The target is a bacterial HNH endonuclease, and the binder is a nanobody (VHH). The site is largely helical, mixing acidic and hydrophobic side chains, with loop segments alongside. All structures here are modelled, and every stated effect on binding is calculated rather than measured.

Target sequence: MTTNYTNTFIAVAPDCPVVVAEAPPVTATPTVAALQFELISEHPYEMTSDEILFAVHAIRNSISEAERAVGWERFFAKDQACLRASPLGKRYGWGTHHDADGRVALHGIGTPEYDRLAYRTDITHKAAMRSSRA

Starting nanobody: EVQLQASGGGLVQAGGSLRLSCAASGSILSFLSMAWYRQSPGKERELVAKSISGFTRYADSVKGRFTISNDAAKNTVDLQMNSLKPEDTAVYYCNARRIVRRGGQYVFEEVWGQGTQVTVSS

Co-folded model of the target and the binder:
């Protein structure tokens, strides 16, 4: 299975509580959102969704380099939630742009680039999942 | 504080090989990303290779010739440079981003090493 999108903008959730994007909070344990934010914001358009999701999984589960190939196959043998489910878009105000090669960058609500991407008609548009829907 | 130390530079003839090493005072297994940059006189520093959580990326000018890798036994991040060309002449710098614990919380940190000179003669 794959979580990759191409030529797609994932807007923030309709119930996203912020009007300006903010970094995920610093915590005692690295959260999924904080790791995703670090990987994507520091490497714009360098990683696919699958690579980002696996990197976070590998970091949080201490998967060694020797185990990565088997770990990748096991991780994607099950359905994985895509970036529409990420707190980045649900809570912290970050849209994701997935380019023609499936590589991801963050764009914060409250910026001109977010608005430009949100109004493009030549790409697919999706929204992050709502937090308050059961 | 983690410190990075690049080594392995030198003079080599075109077509030759060098292996650069970036030694860390802390464990490289905890790094989120490692990168090699280079800078020629009068030019801006440019990315050569990076490993982002094990996923590698290379500048177009070095693809197929250079390989970034970890050496856990030596605690280094290495750059194997093959089929060297005079245009590869530069000072090479290593860089890392890591997660560290400060005051009971995890924070992210970027660290740069000192440069090592690579000179490729024709």
């Amino acid at each position: 299975m794959t979580t990759n999108y191409t030529n797609t903008f994932i807007a923030v959730a309709p119930d996203c509580p912020v009007v300006v994007a903010e970094a995920p909070p610093v915590t005692a344990t690295p959260t999924v959102a904080a790791l995703q934010f670090e990987l994507i914001s520091e490497h714009p358009y360098e990683m696919t969704s699958d690579e980002i999701l696996f990197a976070v999984h590998a970091i949080r589960n201490s998967i060694s380099e020797a185990e990565r190939a088997v770990g990748w196959e096991r991780f994607f043998a099950k359905d994985q939630a895509c970036l529409r489910a990420s707190p980045l878009g649900k809570r912290y105000g970050w849209g994701t742009h997935h380019d023609a090669d499936g590589r991801v960058a963050l764009h914060g609500i409250g910026t001109p680039e977010y608005d430009r991407l949100a109004y493009r008609t030549d790409i697919t548009h999706k929204a992050a999942m709502r937090s308050s829907r059961a | 504080e983690v410190q990075l130390q690049a080594s392995g530079g030198g003079l080599v003839q075109a077509g030759g090989s060098l292996r650069l090493s970036c030694a860390a005072s802390g464990s490289i297994l905890s790094f989120l990303s490692m990168a090699w940059y280079r800078q020629s006189p009068g030019k801006e520093r440019e990315l050569v290779a990076k490993s982002i959580s094990g996923f590698t990326r290379y500048a177009d000018s070095v693809k197929g010739r250079f390989t970034i890798s970890n050496d856990a036994a030596k605690n280094t991040v290495d750059l194997q440079m093959n089929s060297l060309k005079p245009e590869d002449t530069a000072v090479y710098y290593c860089n890392a981003r890591r997660i560290v614990r400060r005051g009971g919380q995890y924070v992210f940190e970027e660290v740069w090493g000192q440069g090592t000179q690579v000179t490729v003669s024709s």

Residues are numbered sequentially along each chain, not by an antibody scheme. All substitutions are in the nanobody, and each mutant is built on and compared with the current lead, initially the starting design. At the outset, CDR1 lies by target Glu38 and Ile59, CDR2 spans target residues from His43 to Trp72, and CDR3 reaches from target Glu42 to the Val26–Pro30 loop.

## Mutant 1

I99M+G104Y+Y106H+F108Y, all in CDR3, gives much lower predicted affinity. Binder Tyr106 lies along target Ala28, Thr29 and Pro30 and makes a backbone hydrogen bond with Thr27, whereas histidine touches only Val26. Binder residues 99 and 108 leave target Pro30 and Leu35, respectively. Loosening of CDR3 from these nonpolar surfaces may explain the drop.

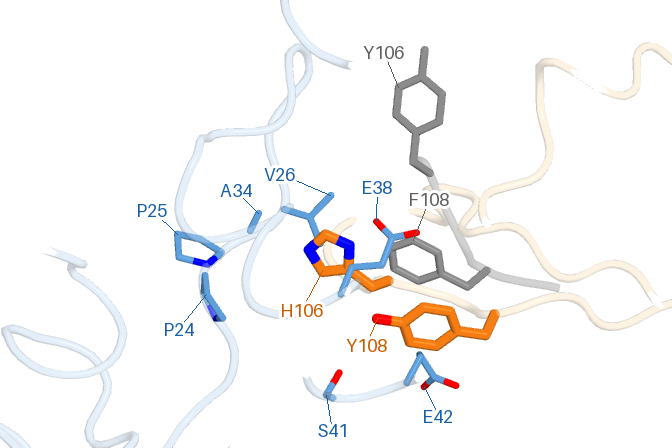
Y106H and F108Y near target Val26, Glu38 and Glu42, with the old binder overlaid on the new pose (old side chains gray, new ones orange, target residues blue). Only one of the repeated predictions is pictured each time, with dashes for its possible hydrogen bonds; only those that persist from model to model count as bonds in the text.

## Mutant 2

With K50Q+Y106F, predicted affinity falls sharply. In the current lead, CDR2 Lys50 hydrogen-bonds to target His43 and forms a salt bridge with Glu46, which neutral glutamine cannot do. The mutant has no reliably modelled placement, so neither substitution can be judged from its contacts.

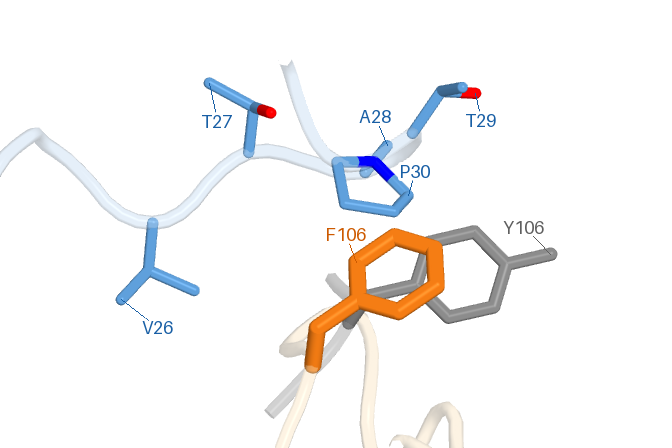
Y106F with target residues Val26 to Pro30.

## Mutant 3

The CDR1 pair L32E+S33D lowers predicted affinity greatly. Binder Leu32 rests against target Glu38 and Ile59, while glutamate retains only Ile59. Binder Asp33 gains a hydrogen bond to target His43, but Lys50 of the binder loses its own. Added negative charge plausibly suits this acidic surface poorly.

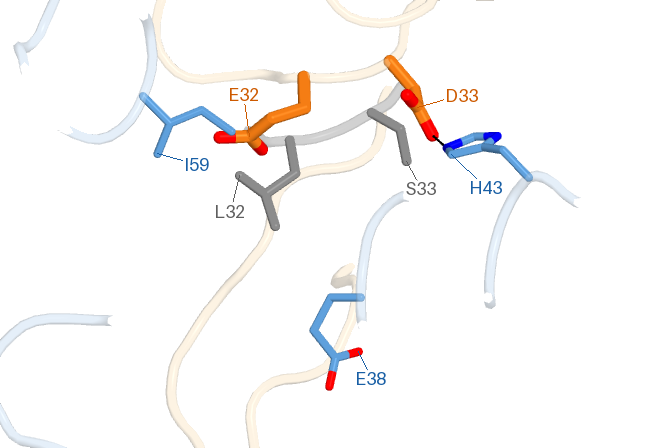
L32E and S33D with target Glu38, His43 and Ile59.

## Mutant 4

Predicted affinity is lower for Y106G+F108W. Glycine gives up the binder's hold on the target loop around Thr27. Binder Trp108 leaves target Leu35 for Glu42 and His43 and hydrogen-bonds to the Glu38 backbone, while binder Lys50 separates from His43. The new contacts apparently fail to repay those losses.

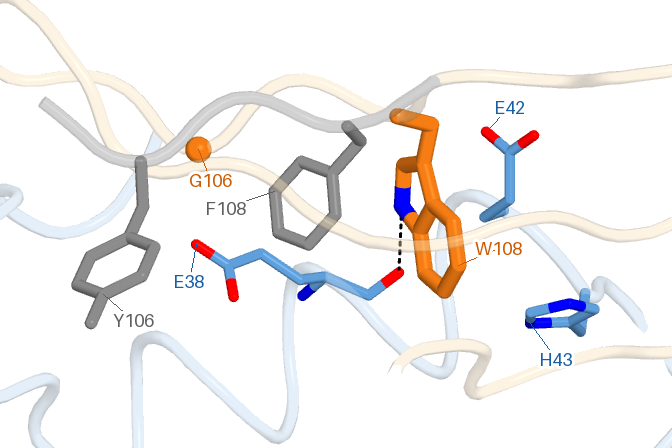
F108W and Y106G with target Glu38, Glu42 and His43, the old binder overlaid on the new pose.

## Mutant 5

S53V+F108I has much lower predicted affinity. In CDR2, valine adds contact with target Ile59 to that with Ala55, but the backbone hydrogen bond from Ser53 to target Arg68 disappears. Binder Ile108 keeps target Glu38 and loses Leu35. Either loss could contribute.

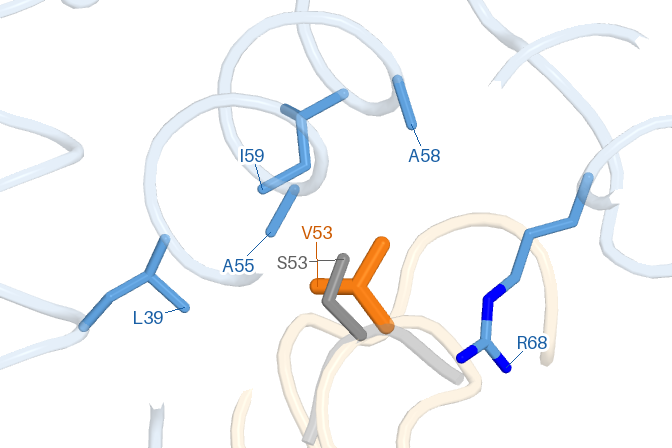
S53V with target Ala55, Ile59 and Arg68.

## Mutant 6

S33T+Q105L raises predicted affinity and becomes the current lead. Binder Ser33 only grazes target His43, whereas threonine sits against it and forms a hydrogen bond without adding charge. Binder Leu105 covers target Val26 and Thr27 as glutamine did, with a more hydrophobic side chain. Either may supply the gain, which comes although binder Ile99 eases away from target Pro30.

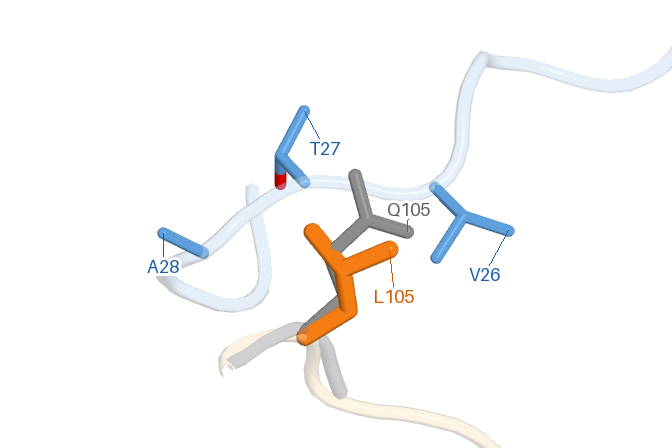
Q105L with target Val26, Thr27 and Ala28.

## Mutant 7

For L32I+G54N+G104Y+Y106P, predicted affinity is far lower. No dependable binding geometry emerges. Proline lacks a backbone NH and could disrupt the pairing of binder residue 106 with target Thr27. Replacing glycines may also strain the CDRs, but these causes cannot be separated.

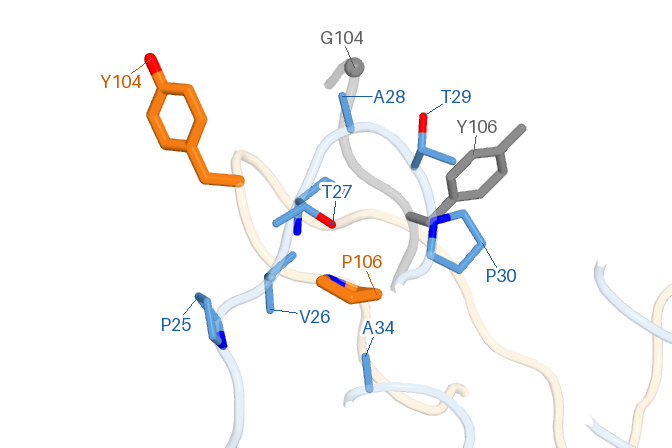
Y106P and G104Y near target Val26 to Pro30, with the mutant overlaid on the current lead's pose.

## Mutant 8

F55Y+L105Q brings a large fall in predicted affinity. CDR2 Phe55 nestles among target Glu51, Phe54 and Trp72. Tyrosine leaves both aromatic partners, touching target Met47 and hydrogen-bonding to Arg68, which suggests that a hydroxyl fits this pocket poorly. Reversion to binder Gln105 preserves the contacts there but may add to the cost.

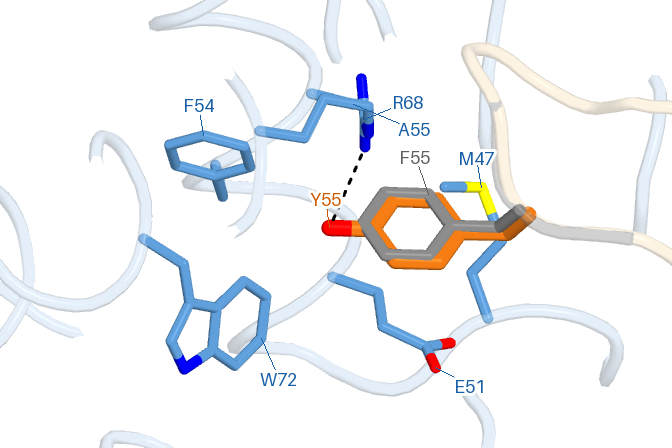
F55Y with target Met47, Glu51, Phe54, Arg68 and Trp72.

## Mutant 9

Predicted affinity is much lower with K50Y+R57Y. CDR2 Arg57 normally forms a salt bridge with target Glu51 and a hydrogen bond to the Glu46 backbone. With both basic residues gone, the nanobody shifts: its Tyr50 moves to target Val26, and its Tyr57 finds no stable partner. The charge pairs probably help orient the binder.

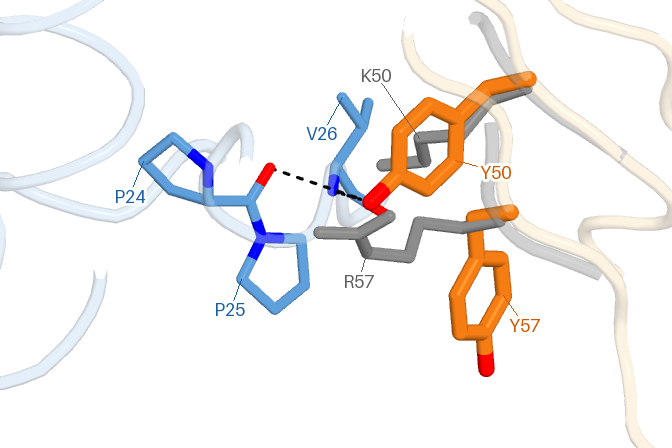
K50Y and R57Y with target Pro24, Pro25 and Val26, the old binder overlaid on the new pose.

## Mutant 10

T56L+R98F, in CDR2 and CDR3, gives higher predicted affinity and is carried forward. Neither position contacts the target consistently, before or after. Binder Phe108 gains target Ala34, and binder Lys50 lies less snugly against target Glu46 while keeping the salt bridge. These small changes do not explain the result.

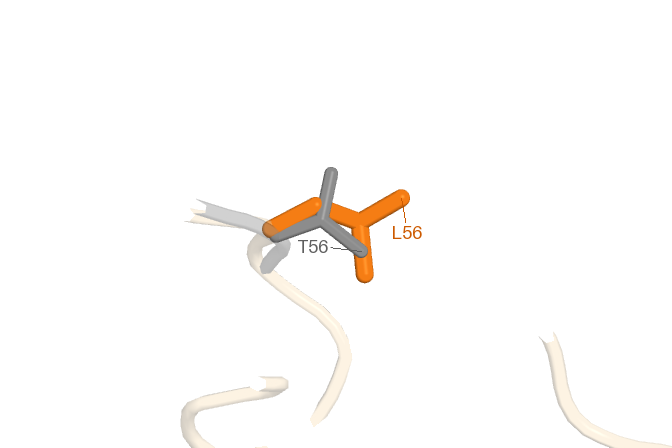
T56L, with no target residue near enough to be drawn.

## Mutant 11

S30G+Y106V leaves predicted affinity essentially unchanged, and the current lead stays. CDR1 Ser30 has only a marginal contact, with target Ile59, to lose. Binder Val106 keeps the backbone hydrogen bond to target Thr27 and still meets Thr29 and Pro30, so an aromatic ring seems dispensable here.

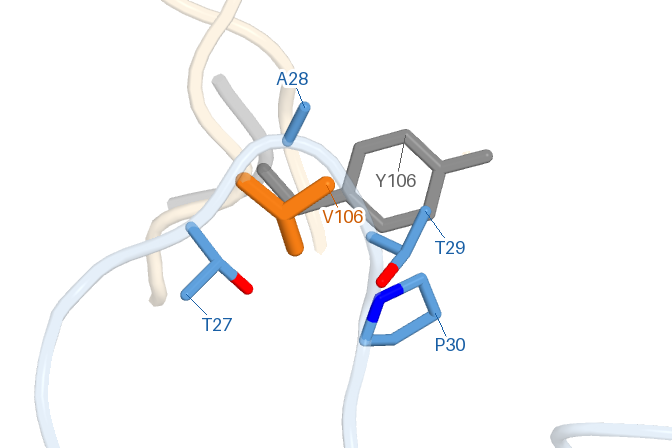
Y106V with target residues Thr27 to Pro30.

## Mutant 12

With S30Y+K50F+S53W+R101F, predicted affinity drops steeply. Binder Trp53 spreads across target Ala58, Ile59 and Ile63 to Glu65, and binder Tyr30 settles on Ile59. However, binder Phe50 can form neither the salt bridge to target Glu46 nor the hydrogen bond to His43. Extra aromatic surface seems a poor substitute for these polar links.

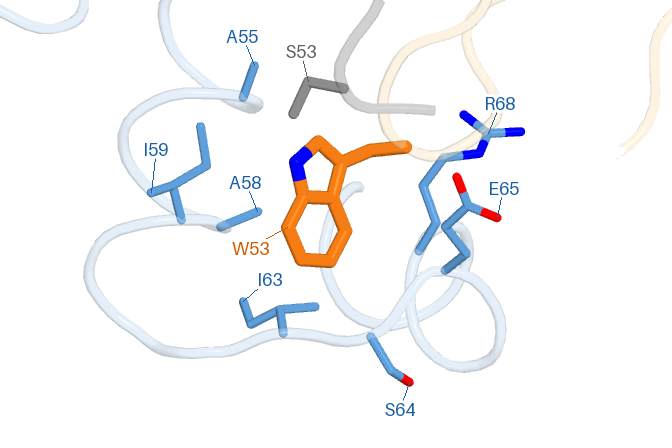
S53W with target Ala58, Ile59, Ile63, Glu65 and Arg68.

## Mutant 13

G54N+F108Y lowers predicted affinity. CDR2 Asn54 makes fuller contact with target Arg68 than glycine does, while binder Tyr108 retains target Leu35 and Glu38 but loses Ala34. The contacts offer little explanation, although the loop may prefer glycine's backbone freedom.

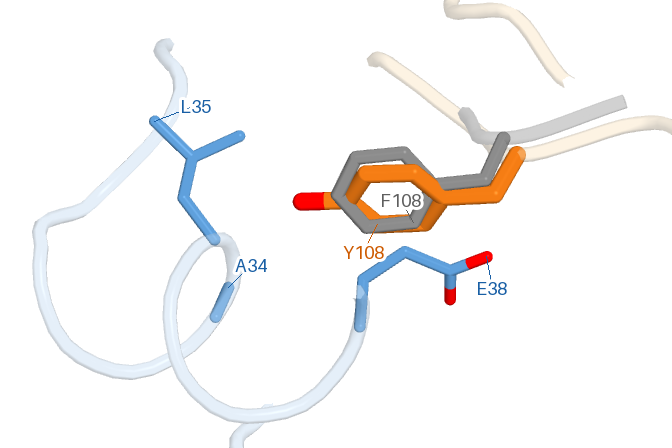
F108Y with target Ala34, Leu35 and Glu38.

## Mutant 14

Predicted affinity is far lower for F55L+R57P. Binder Leu55 trades target Met47, Glu51 and Trp72 for Phe54, Ala55 and Arg68. Binder Pro57 abandons the arginine's bonds to target Glu46 and Glu51. Aromatic packing and a charge pair vanish together, and both probably matter.

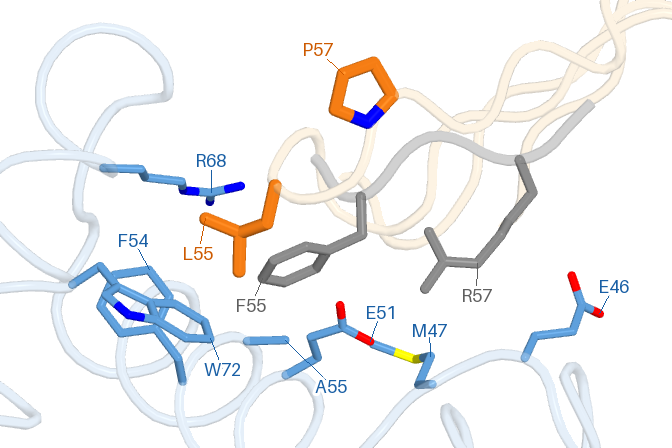
F55L and R57P with target Glu46, Met47, Glu51, Phe54 and Trp72.

## Mutant 15

L29E+S30A+S53V+F108I has higher predicted affinity and becomes the current lead. Binder Val53 fits against the hydrophobic target residues Ala55 and Ile59 while keeping the backbone hydrogen bond to Arg68. Binder Ile108 touches only target Glu38, and CDR1 residues 29 and 30 make little or no contact. S53V+F108I fared badly in mutant 5, where that hydrogen bond was lost. Its survival may account for the difference, but the background and accompanying substitutions also differ.

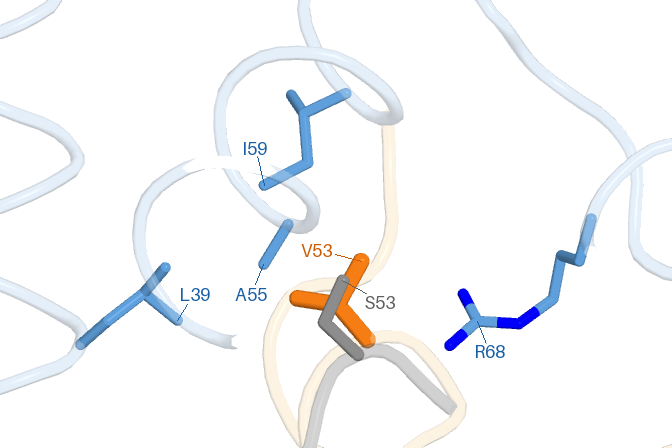
S53V with target Leu39, Ala55, Ile59 and Arg68.

## Mutant 16

Predicted affinity is about the same with I99L+L105E, which is not adopted. Binder Leu99 meets target Pro30 and Leu35 more fully than isoleucine, and binder Glu105 still lies on target Val26 and Thr27. Position 105 may tolerate varied chemistry, or the two effects may cancel.

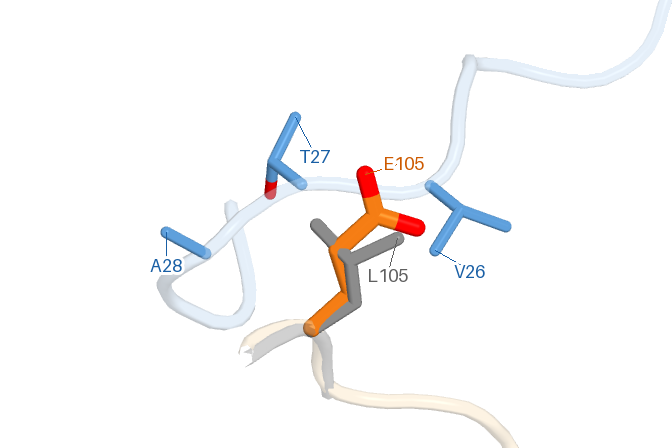
L105E with target Val26, Thr27 and Ala28.

## Mutant 17

I52E+F55Y makes predicted affinity much lower. In the current lead, CDR2 Ile52 rests on target His43 and Met47, beside the pocket holding binder Phe55. The mutant docks differently, with its Glu52 just brushing target Trp72 and its Tyr55 disengaged. An acid near target Glu46 is likely unfavorable, and tyrosine may again be a poor fit.

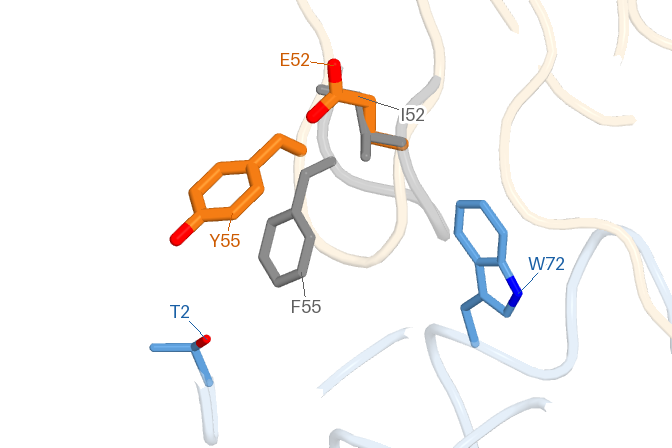
F55Y and I52E with target Thr2 and Trp72, the old binder overlaid on the new pose.

## Final design and target preferences

Mutant 15 is the best design overall, carrying L29E+S30A+S33T+S53V+T56L+R98F+Q105L+F108I. Its predicted affinity is much higher than that of the starting nanobody, and its interface is modelled with confidence.

Final nanobody: EVQLQASGGGLVQAGGSLRLSCAASGSIEAFLTMAWYRQSPGKERELVAKSIVGFLRYADSVKGRFTISNDAAKNTVDLQMNSLKPEDTAVYYCNARFIVRRGGLYVIEEVWGQGTQVTVSS

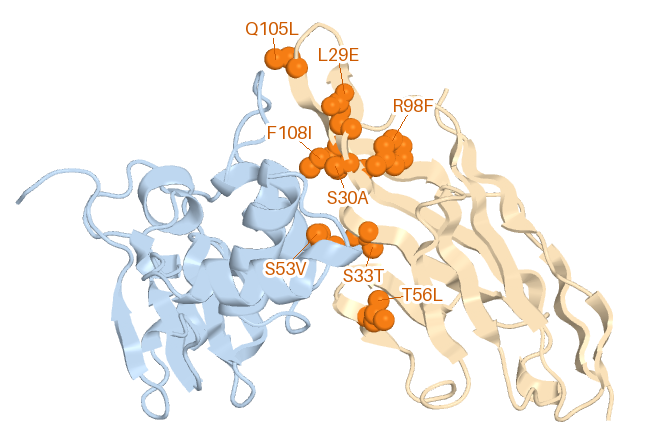
The final complex, with the target pale blue, the binder pale orange and side chains that differ from the start as orange spheres.

The predictions favor basic binder residues opposite the target's acids: Lys50 at Glu46 and His43, Arg57 at Glu51, and Arg97, which is never varied, at Glu38 and Glu42. Between them, they favor hydrophobic packing, with binder Leu32 and Val53 on target Ile59, binder Ile52 on target Met47, and binder Phe55 against target Phe54 and Trp72. A small, neutral hydrogen-bonding residue such as binder Thr33 suits target His43.

The better-scoring designs also keep the backbone hydrogen bonds from binder position 53 to target Arg68 and from position 106 to target Thr27. Tyrosine or valine can serve at 106, and position 105 appears permissive.

The predictions argue against removing the CDR2 positive charges, placing acids at binder positions 32, 33 or 52, replacing Phe55 with tyrosine or leucine, and putting glycine or proline at 106. Because every mutant combines substitutions, these preferences remain inferences about individual positions.